Side-chain swaps in an antibody Fv against a bacterial four helix bundle protein

Target, the four helix bundle protein: MFGFERLNLWKKSMSFVEEIYKISKSFPKEETFGVKMQIRRASISIVLNIAEGSGRKSKKEFSHFLTMAYGSLCEVISLLKICLTQKYISNKVYIKLYEKGEEIAKMLSGTKSKIFHSQLSTLNSKYKTSISQLSTLNSKLK

Starting Fv: VH: QVQLVQSGAEVAKPGTSVKLSCKASGYTLTNFEDQWVKQRPGQGLEWIGTIYTGTGDIGYAQKFQGKATLTADKSSKTVYMHLSSLASEDSAVYYCARWVRPDGVPGEYWGQGTSVTVSS VL: DIVMTQSHLSMSTSLGDPVSITCKASQDIKILLAWYQQKPGQSPRRLIYSADTRQIGVPDRFTGSGAGTDFTFTISSVQAEDLAVYYCQQQYSDPYTFGGGTKLEIK

Here is the predicted structure of the unmutated complex.
Amino acid sequence: MFGFERLNLWKKSMSFVEEIYKISKSFPKEETFGVKMQIRRASISIVLNIAEGSGRKSKKEFSHFLTMAYGSLCEVISLLKICLTQKYISNKVYIKLYEKGEEIAKMLSGTKSKIFHSQLSTLNSKYKTSISQLSTLNSKLK
Amino acid sequence: QVQLVQSGAEVAKPGTSVKLSCKASGYTLTNFEDQWVKQRPGQGLEWIGTIYTGTGDIGYAQKFQGKATLTADKSSKTVYMHLSSLASEDSAVYYCARWVRPDGVPGEYWGQGTSVTVSS
Amino acid sequence: DIVMTQSHLSMSTSLGDPVSITCKASQDIKILLAWYQQKPGQSPRRLIYSADTRQIGVPDRFTGSGAGTDFTFTISSVQAEDLAVYYCQQQYSDPYTFGGGTKLEIK
């Protein structure tokens, strides 16, 4: 069992992909290489970035992959609005998926925050670092 | 091109019932979504309920539970609304509004309205 | 039930002027808000859905904006045929409630 398979963030993202595949199955044929393909690709990219980032030794690299996962999530959210306005999905389906997306966004942000606090704690304990250096690092991570 | 035609005006006595209809033409799709709306003279719009022919789901405002009943005949593109136990407050114009994709483009279309008058 | 509040019962404007009508939801409805026009003696007509998406065939002088609880409907240059009552409707949760309406008068 790979380490990322134990992450709750990864499990929730997998469930999100499964739901995207389920609702996009009935999209019109003209969307096979349009919105259907794009929303599926973007949803998969969330999962792949989380898995790849979790396999990196550097916490900075992991944080970078989490930022890319968030970008893919924003792409899915934008595509969901298109699906809503074209009425490919119902209002109830849109609300459900939007809220699942918000949950994943909070988990991505929370994981990045834990990485930042770990880096801040290490810097404080090893050296008496200036607040301006920590503030600069914080702005670069966010 | 898409047209919704509602049944004719109704005059009814208190305590009786009426059955209103909303029939569509100008598209061949069978699944649709109908919302029904009440408007008393000089007043605003009030949501009654919505019927979804694809799922069979029906939702009503609590005020209309037991008052209004929506049924659909998908093959004839017709929705019926039954109003029971009519009272003076049921005197209004009743509209149907239907969501369809006639040429792959989503649109909402409204019927002309049916006037219901409950004579005292 | 979600209460939809249109703060103005009526508004007066001049031909060619912009006008904005507001609608406030009692809770977060995301973008699930529609705007309707009802001209005297006519059935309602949907102009905007999903807060900002124009129904096909609706002139581009009609726009919608907002998300969450605060929504705005704008006519960029009012024309004589825009004399009507305008309603918002939330489409987030049944019962799918309407606002009380705002009557647009042209002086």
């Amino acid at each position: 069992m790979f380490g990322f398979e134990r992450l709750n963030l990864w499990k929730k993202s997998m469930s999100f992909v499964e739901e995207i595949y389920k609702i996009s199955k009935s999209f019109p044929k003209e969307e096979t290489f349009g919105v259907k393909m794009q929303i599926r690709r973007a949803s998969i990219s969330i999962v792949l970035n989380i898995a790849e980032g979790s396999g990196r030794k550097s916490k900075k690299e992991f944080s970078h992959f989490l930022t890319m996962a968030y970008g893919s999530l924003c792409e899915v959210i934008s595509l969901l609005k298109i699906c809503l306005t074209q009425k490919y999905i119902s209002n109830k389906v849109y609300i459900k998926l939007y809220e699942k997306g918000e949950e994943i966004a909070k988990m991505l942000s929370g994981t990045k925050s834990k990485i930042f606090h770990s880096q801040l704690s290490t810097l404080n304990s090893k050296y008496k670092t200036s607040i301006s250096q920590l503030s600069t690092l914080n702005s670069k991570l966010k | 091109q898409v047209q919704l035609v509602q049944s004719g005006a109704e005059v009814a006595k208190p305590g009786t019932s009426v059955k209103l209809s909303c029939k569509a033409s100008g598209y061949t799709l069978t699944n649709f979504e109908d919302q029904w709306v009440k408007q008393r003279p000089g007043q605003g719009l009030e949501w009654i309920g919505t019927i979804y022919t694809g799922t069979g789901d029906i939702g009503y405002a609590q005020k209309f539970q037991g008052k209004a009943t929506l049924t659909a005949d998908k093959s004839s593109k017709t929705v019926y609304m039954h109003l029971s136990s009519l009272a003076s407050e049921d005197s209004a114009v009743y509209y149907c509004a239907r969501w369809v994709r006639p040429d792959g483009v989503p649109g909402e279309y409204w019927g002309q309205g049916t006037s219901v008058t409950v004579s005292s | 039930d979600i209460v939809m509040t249109q703060s103005h019962l009526s508004m007066s404007t001049s031909l060619g002027d912009p006008v904005s009508i507001t609608c406030k939801a009692s809770q977060d409805i995301k973008i699930l808000l529609a705007w309707y026009q009802q001209k005297p003696g006519q059935s309602p007509r949907r102009l905007i859905y999903s807060a900002d998406t124009r129904q096909i065939g609706v002139p581009d002088r009609f726009t919608g904006s907002g998300a969450g609880t605060d929504f705005t409907f704008t006519i960029s240059s009012v024309q004589a045929e825009d004399l009507a009552v305008y309603y918002c409707q939330q489409q987030y949760s049944d019962p799918y409630t309407f606002g009380g309406g705002t009557k647009l008068e042209i002086k």

The site comprises two helical stretches of the target, K81 to Q86 and N91 to E102, and the loop between them that carries K87 and Y88. VL faces mainly the helices, while VH CDR-H3 meets the loop. Antibody residues are labelled VH or VL and numbered sequentially along each chain. All structures and binding effects described here come from computation, and none is an experimental measurement.

Step 1 is VL T53->S/Y92->Q, at residues that rest against target T85 and I95, respectively. Predicted affinity decreases sharply, and no reliable binding pose emerges. Both swaps remove nonpolar surface, so either could be responsible.

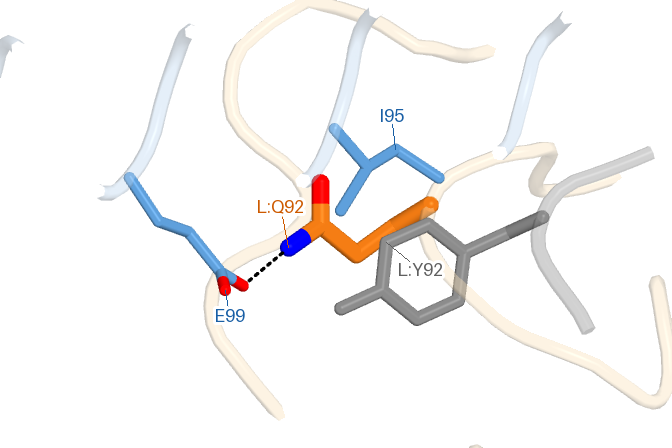
VL Y92->Q near target I95 and E99, with the old side chain in gray, the new one in orange and target residues in blue. Here and below, any dashes link polar atoms that lie close in one sampled model; the text counts only contacts that most of the models share.

Step 2 combines VH F32->Y/VL Y92->V. The phenylalanine has no lasting target contact, whereas the tyrosine covers target I95. The pair underperforms badly in silico, leaving the pose uncertain. Valine may be too short to replace the ring, although a VH effect cannot be excluded.

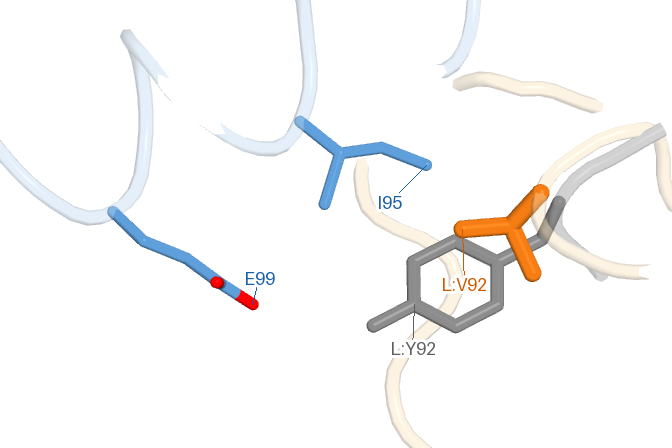
VL Y92->V with target I95 and E99.

In step 3, VL T53->E alone replaces the CDR-L2 threonine lying against target T85. The swap is computed to be highly unfavorable. The complex cannot be placed with confidence, but a long, charged side chain plausibly fits poorly where a compact one packs.

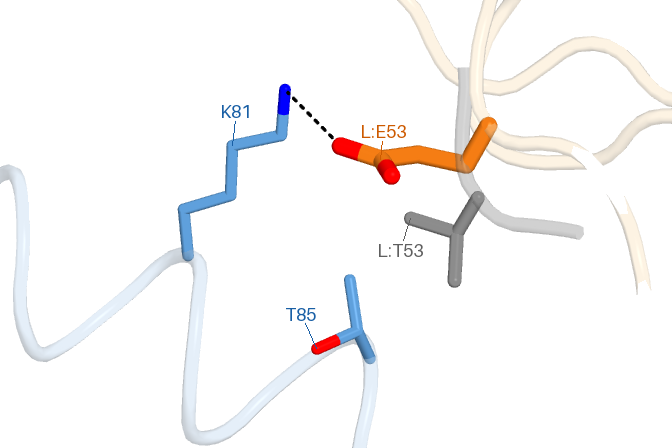
VL T53->E with target K81 and T85.

Step 4, VH P106->N/VL K30->R, changes a proline touching target Q86 and K87 and a lysine lying on target Y98. The modelled interaction gets much weaker, with no dependable pose. Losing proline may loosen CDR-H3, but that cannot be separated from the effect of the bulkier arginine.

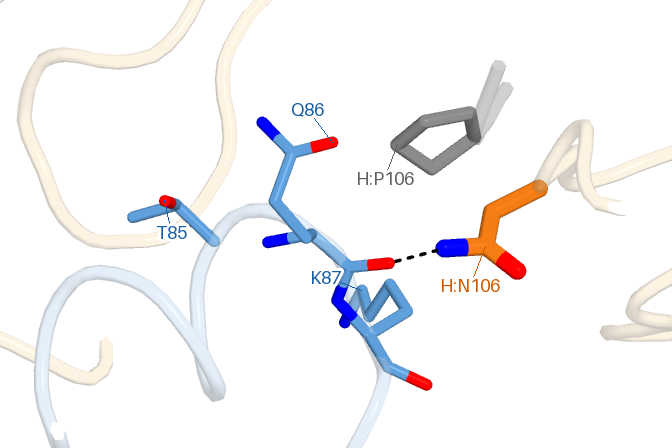
VH P106->N with target T85, Q86 and K87.

Step 5 tests VL S50->N/Y92->K, where the serine only grazes target L84 and T85 and the tyrosine meets target I95. Predicted affinity decreases. The asparagine packs against target L84, and the lysine keeps the I95 contact while forming a salt bridge with target E99. VL K30 also pairs with target E102, and VH R101 reaches target K87. These gains do not explain the decline, though exposed salt bridges often repay little of the cost of shedding water.

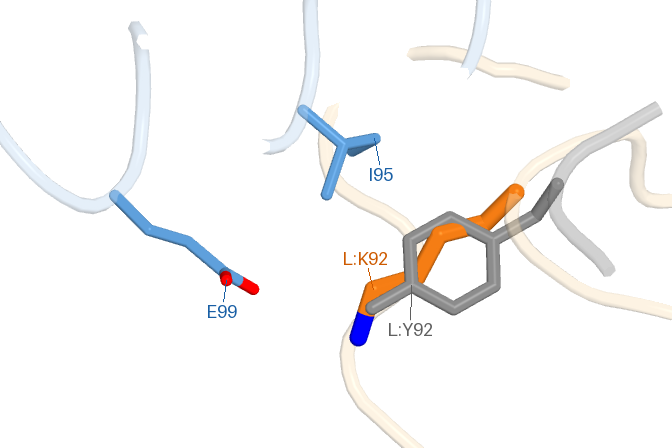
VL Y92->K with target I95 and E99.

Step 6 is VL I31->A, at a CDR-L1 residue nestled among target K81, L84 and Y94. It is predicted to be severely damaging, and the binding mode becomes unclear. Alanine's methyl group probably cannot cover this largely hydrophobic patch.

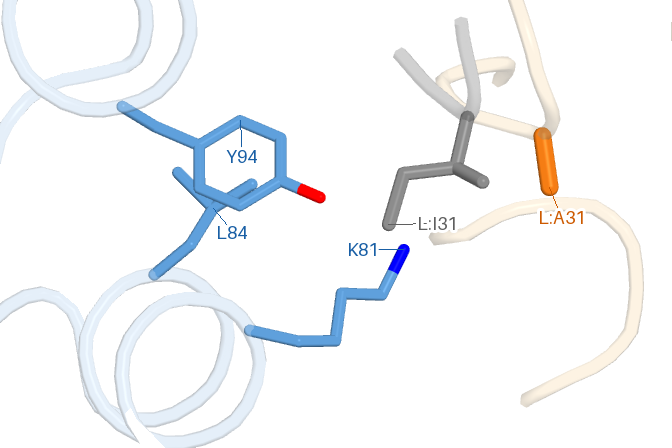
VL I31->A with target K81, L84 and Y94.

Step 7 introduces VL Y49->F/D52->S. The framework tyrosine touches target T85 and hydrogen bonds to its backbone, and the aspartate forms a salt bridge with target K81. Predicted affinity decreases steeply, and no pose is trustworthy. The swaps remove a hydroxyl and a negative charge, suggesting that at least one of these polar links matters.

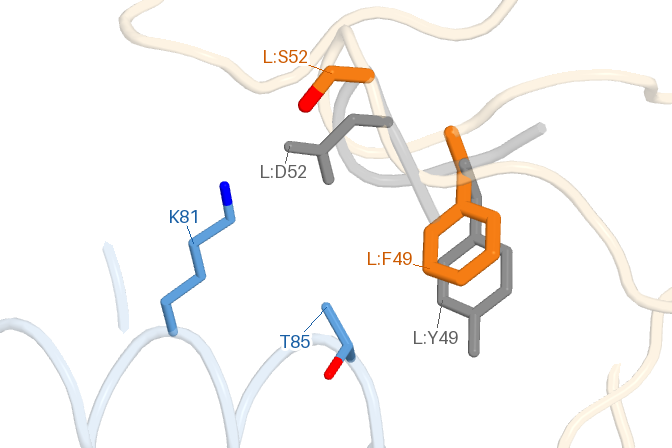
VL Y49->F/D52->S with target K81 and T85.

Step 8 makes the single swap VL Y92->N, at the CDR-L3 contact with target I95. The variant greatly underperforms in silico and lacks a well-defined pose. With no second swap involved, the loss belongs to this position, where a small amide presumably cannot supply the ring's broad packing surface.

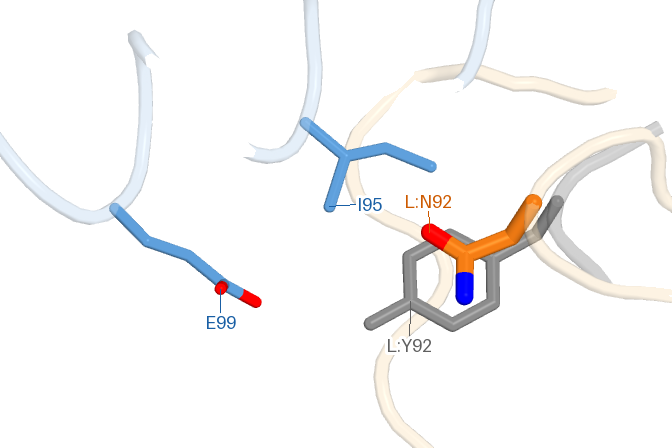
VL Y92->N with target I95 and E99.

In step 9, VL I31->V/L32->A alters neighbours that together contact target K81, L84, N91, Y94 and I95. The modelled interaction gets far weaker, and the docking is unresolved. Shortening both side chains likely leaves the surface between the helices underpacked.

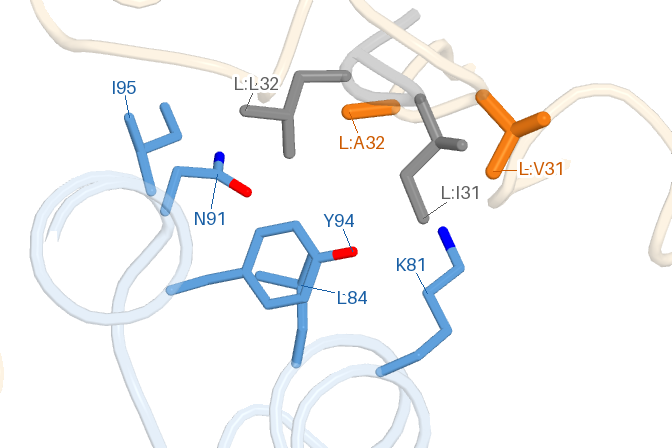
VL I31->V/L32->A with target K81, L84, N91, Y94 and I95.

Step 10 applies VH L29->S/VL S50->I to the starting Fv, still the best design so far. The leucine has no stable target contact, and the serine skims target L84 and T85. Predicted affinity increases, and both swaps are kept. The isoleucine now sits against those two residues, while VL L32 loses its contact with target L84. Fuller nonpolar packing is a likely reason, although this step does not separate the swaps.

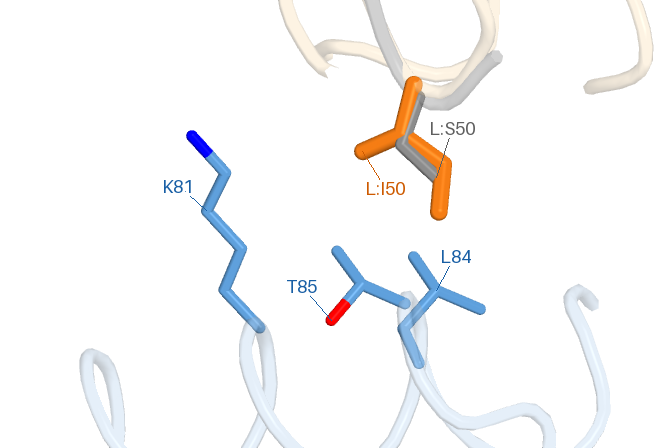
VL S50->I with target K81, L84 and T85.

Step 11 is VH Y52->D, at a CDR-H2 position that does not consistently touch the target. It outperforms the best design so far in silico and is carried forward. The aspartate finds no steady partner either, so contacts do not account for the gain.

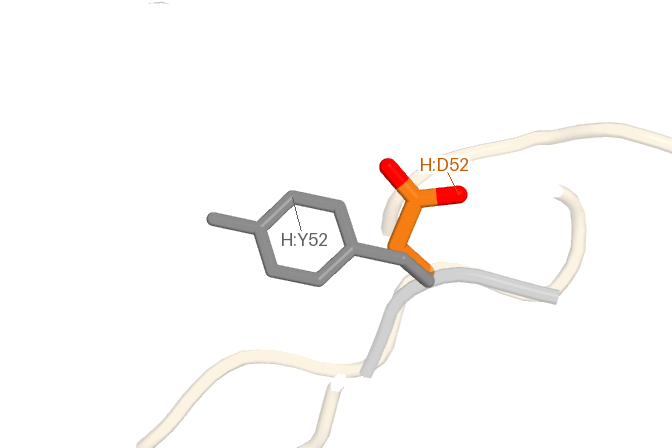
VH Y52->D, with no target residue near enough to draw.

Step 12 makes VL I50->S/Y96->V. The isoleucine by now contacts target K81, L84 and T85, while the tyrosine just brushes target K92. The combination is computed to be strongly unfavorable. Serine hardly reaches those three residues and valine has no persistent contact, though VL I31 picks up target L84. The result fits a need for bulk at VL 50, but the valine may contribute.

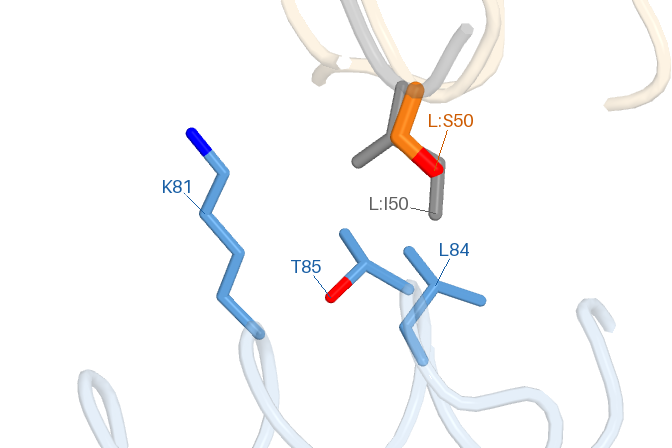
VL I50->S with target K81, L84 and T85.

Step 13, VH W99->N/G104->H, replaces a tryptophan resting on target K87 and a glycine in faint contact with target Q86. Predicted affinity decreases greatly. Asparagine scarcely meets target K87, and histidine holds no contact. VH G107 gains a backbone hydrogen bond to target K87, but VH R101 loses its bond to the target Q86 backbone and its packing against K87 and Y88. The indole may both cover the lysine's aliphatic stem and support CDR-H3, while replacing glycine could itself reshape that loop.

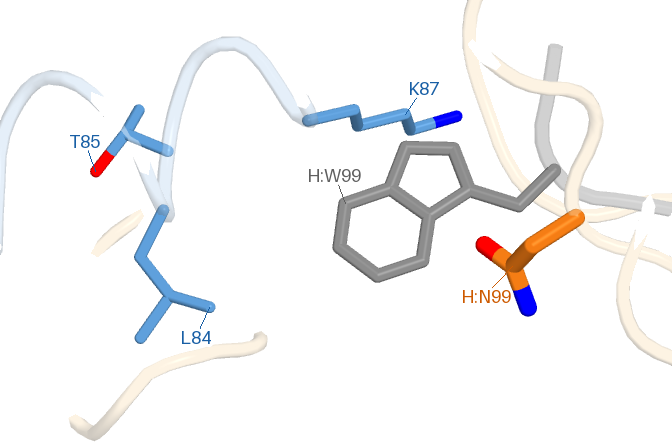
VH W99->N with target L84, T85 and K87.

Step 14 pairs VH R101->P/VL Y92->I. The arginine hydrogen bonds to target Q86 and Y88 and lies along K87 and Y88, and the tyrosine contacts target I95. The change is predicted to be very damaging, with no convincing pose. Proline cannot donate hydrogen bonds, and losing the VL ring probably adds to the cost.

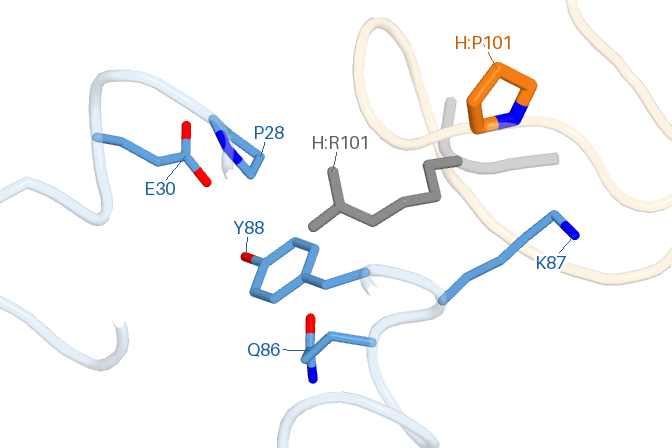
VH R101->P laid onto the earlier design's pose, with target P28, E30, Q86, K87 and Y88.

Step 15, VH R101->V/VL I50->Q, changes the same arginine and the isoleucine over target K81, L84 and T85. The modelled interaction gets markedly weaker. Valine touches only target Q86, while glutamine contacts target K81 and hydrogen bonds to T85. VH E33 gains contact with target K87, and VH W99 packs against and hydrogen bonds to target T85. However, VH P106 leaves target Q86, VL I31 leaves target Y94, and VL Y49 loses its hydrogen bond. The rearranged contacts apparently cannot make up for those lost.

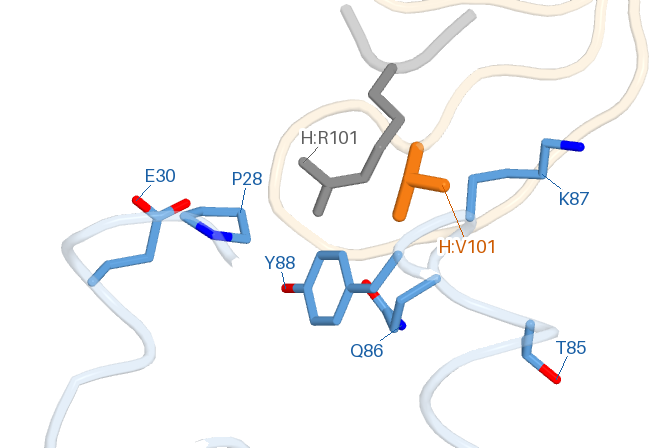
VH R101->V with target P28, E30, T85, Q86, K87 and Y88.

Step 16 introduces VH P102->V/VL Q91->L. The proline has no regular target contact, and the glutamine hydrogen bonds through its backbone to target N91. The pair is predicted to be advantageous and is retained. Leucine preserves that bond, and valine stays without a steady contact. The unchanged contacts offer no explanation, though altered packing within the Fv is possible.

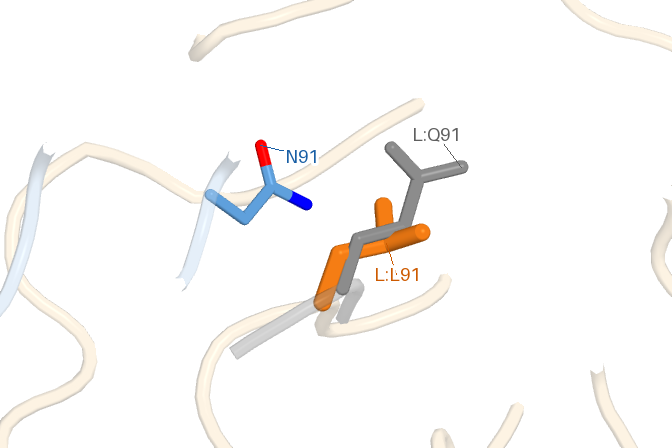
VL Q91->L with target N91.

Step 17 tests VH P106->E/VL D52->E, where the proline rests on target Q86 and the aspartate pairs with target K81. In silico it underperforms by a wide margin. The salt bridge survives, but VH E106 only grazes target K87. VH R101 loses a hydrogen bond to target Q86 and its packing against Y88, and VL Y49 no longer packs against target T85. A more flexible CDR-H3 or the longer VL side chain could be shifting the interface.

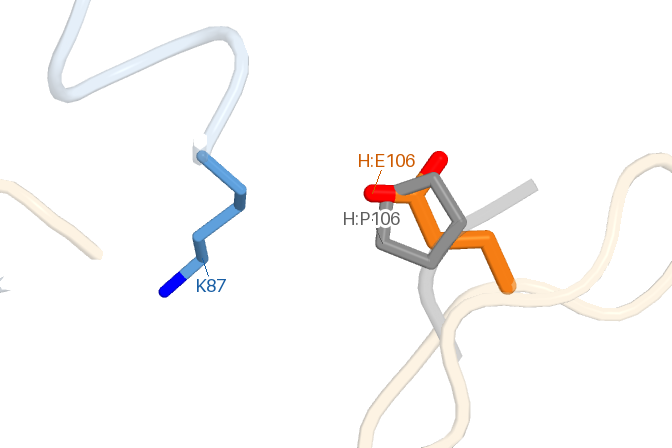
VH P106->E with target K87, the old binder laid onto the new pose.

The best design overall comes from step 16 and carries VH L29->S/Y52->D/P102->V and VL S50->I/Q91->L. It far outperforms the starting Fv in silico, and its interface is modelled with confidence.

Final Fv: VH: QVQLVQSGAEVAKPGTSVKLSCKASGYTSTNFEDQWVKQRPGQGLEWIGTIDTGTGDIGYAQKFQGKATLTADKSSKTVYMHLSSLASEDSAVYYCARWVRVDGVPGEYWGQGTSVTVSS VL: DIVMTQSHLSMSTSLGDPVSITCKASQDIKILLAWYQQKPGQSPRRLIYIADTRQIGVPDRFTGSGAGTDFTFTISSVQAEDLAVYYCQQLYSDPYTFGGGTKLEIK

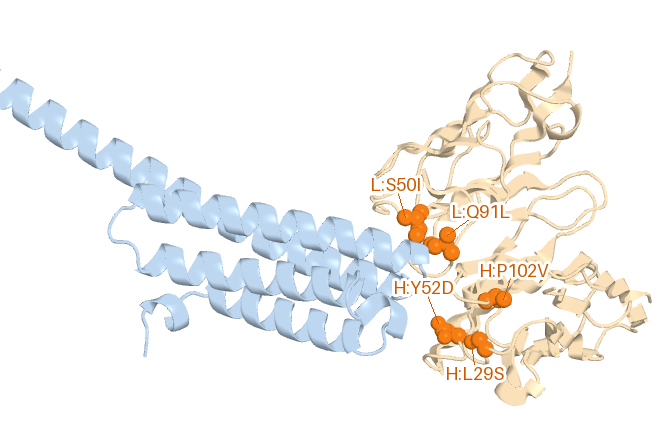
The whole final complex, with the target in pale blue, the binder in pale orange and side chains that differ from the start as orange spheres.

Against this target, the predictions favor substantial nonpolar side chains over the helices: VL I31 on target K81 and Y94, VL L32 on target N91, Y94 and I95, and VL I50 on target K81, L84 and T85. They also favor compact VL T53 beside target T85 and aromatic VL Y92, which covers target I95 and, in the final model, hydrogen bonds to E99. Single swaps support VL I31, T53 and Y92, while the evidence for other contact positions comes from paired swaps.

Around this core, the preferred models keep VL Y49 hydrogen bonded to target T85, acidic VL D52 at target K81, and the VL 91 backbone bonded to target N91. VH W99, R101 and P106 hold target Q86 to Y88 with an aromatic face, hydrogen bond donors and a rigid ring. Outside the contacts, aspartate is favored over tyrosine at VH 52. The predictions argue against shrinking the packing residues, making them polar or charged, or trading packing for extra salt bridges.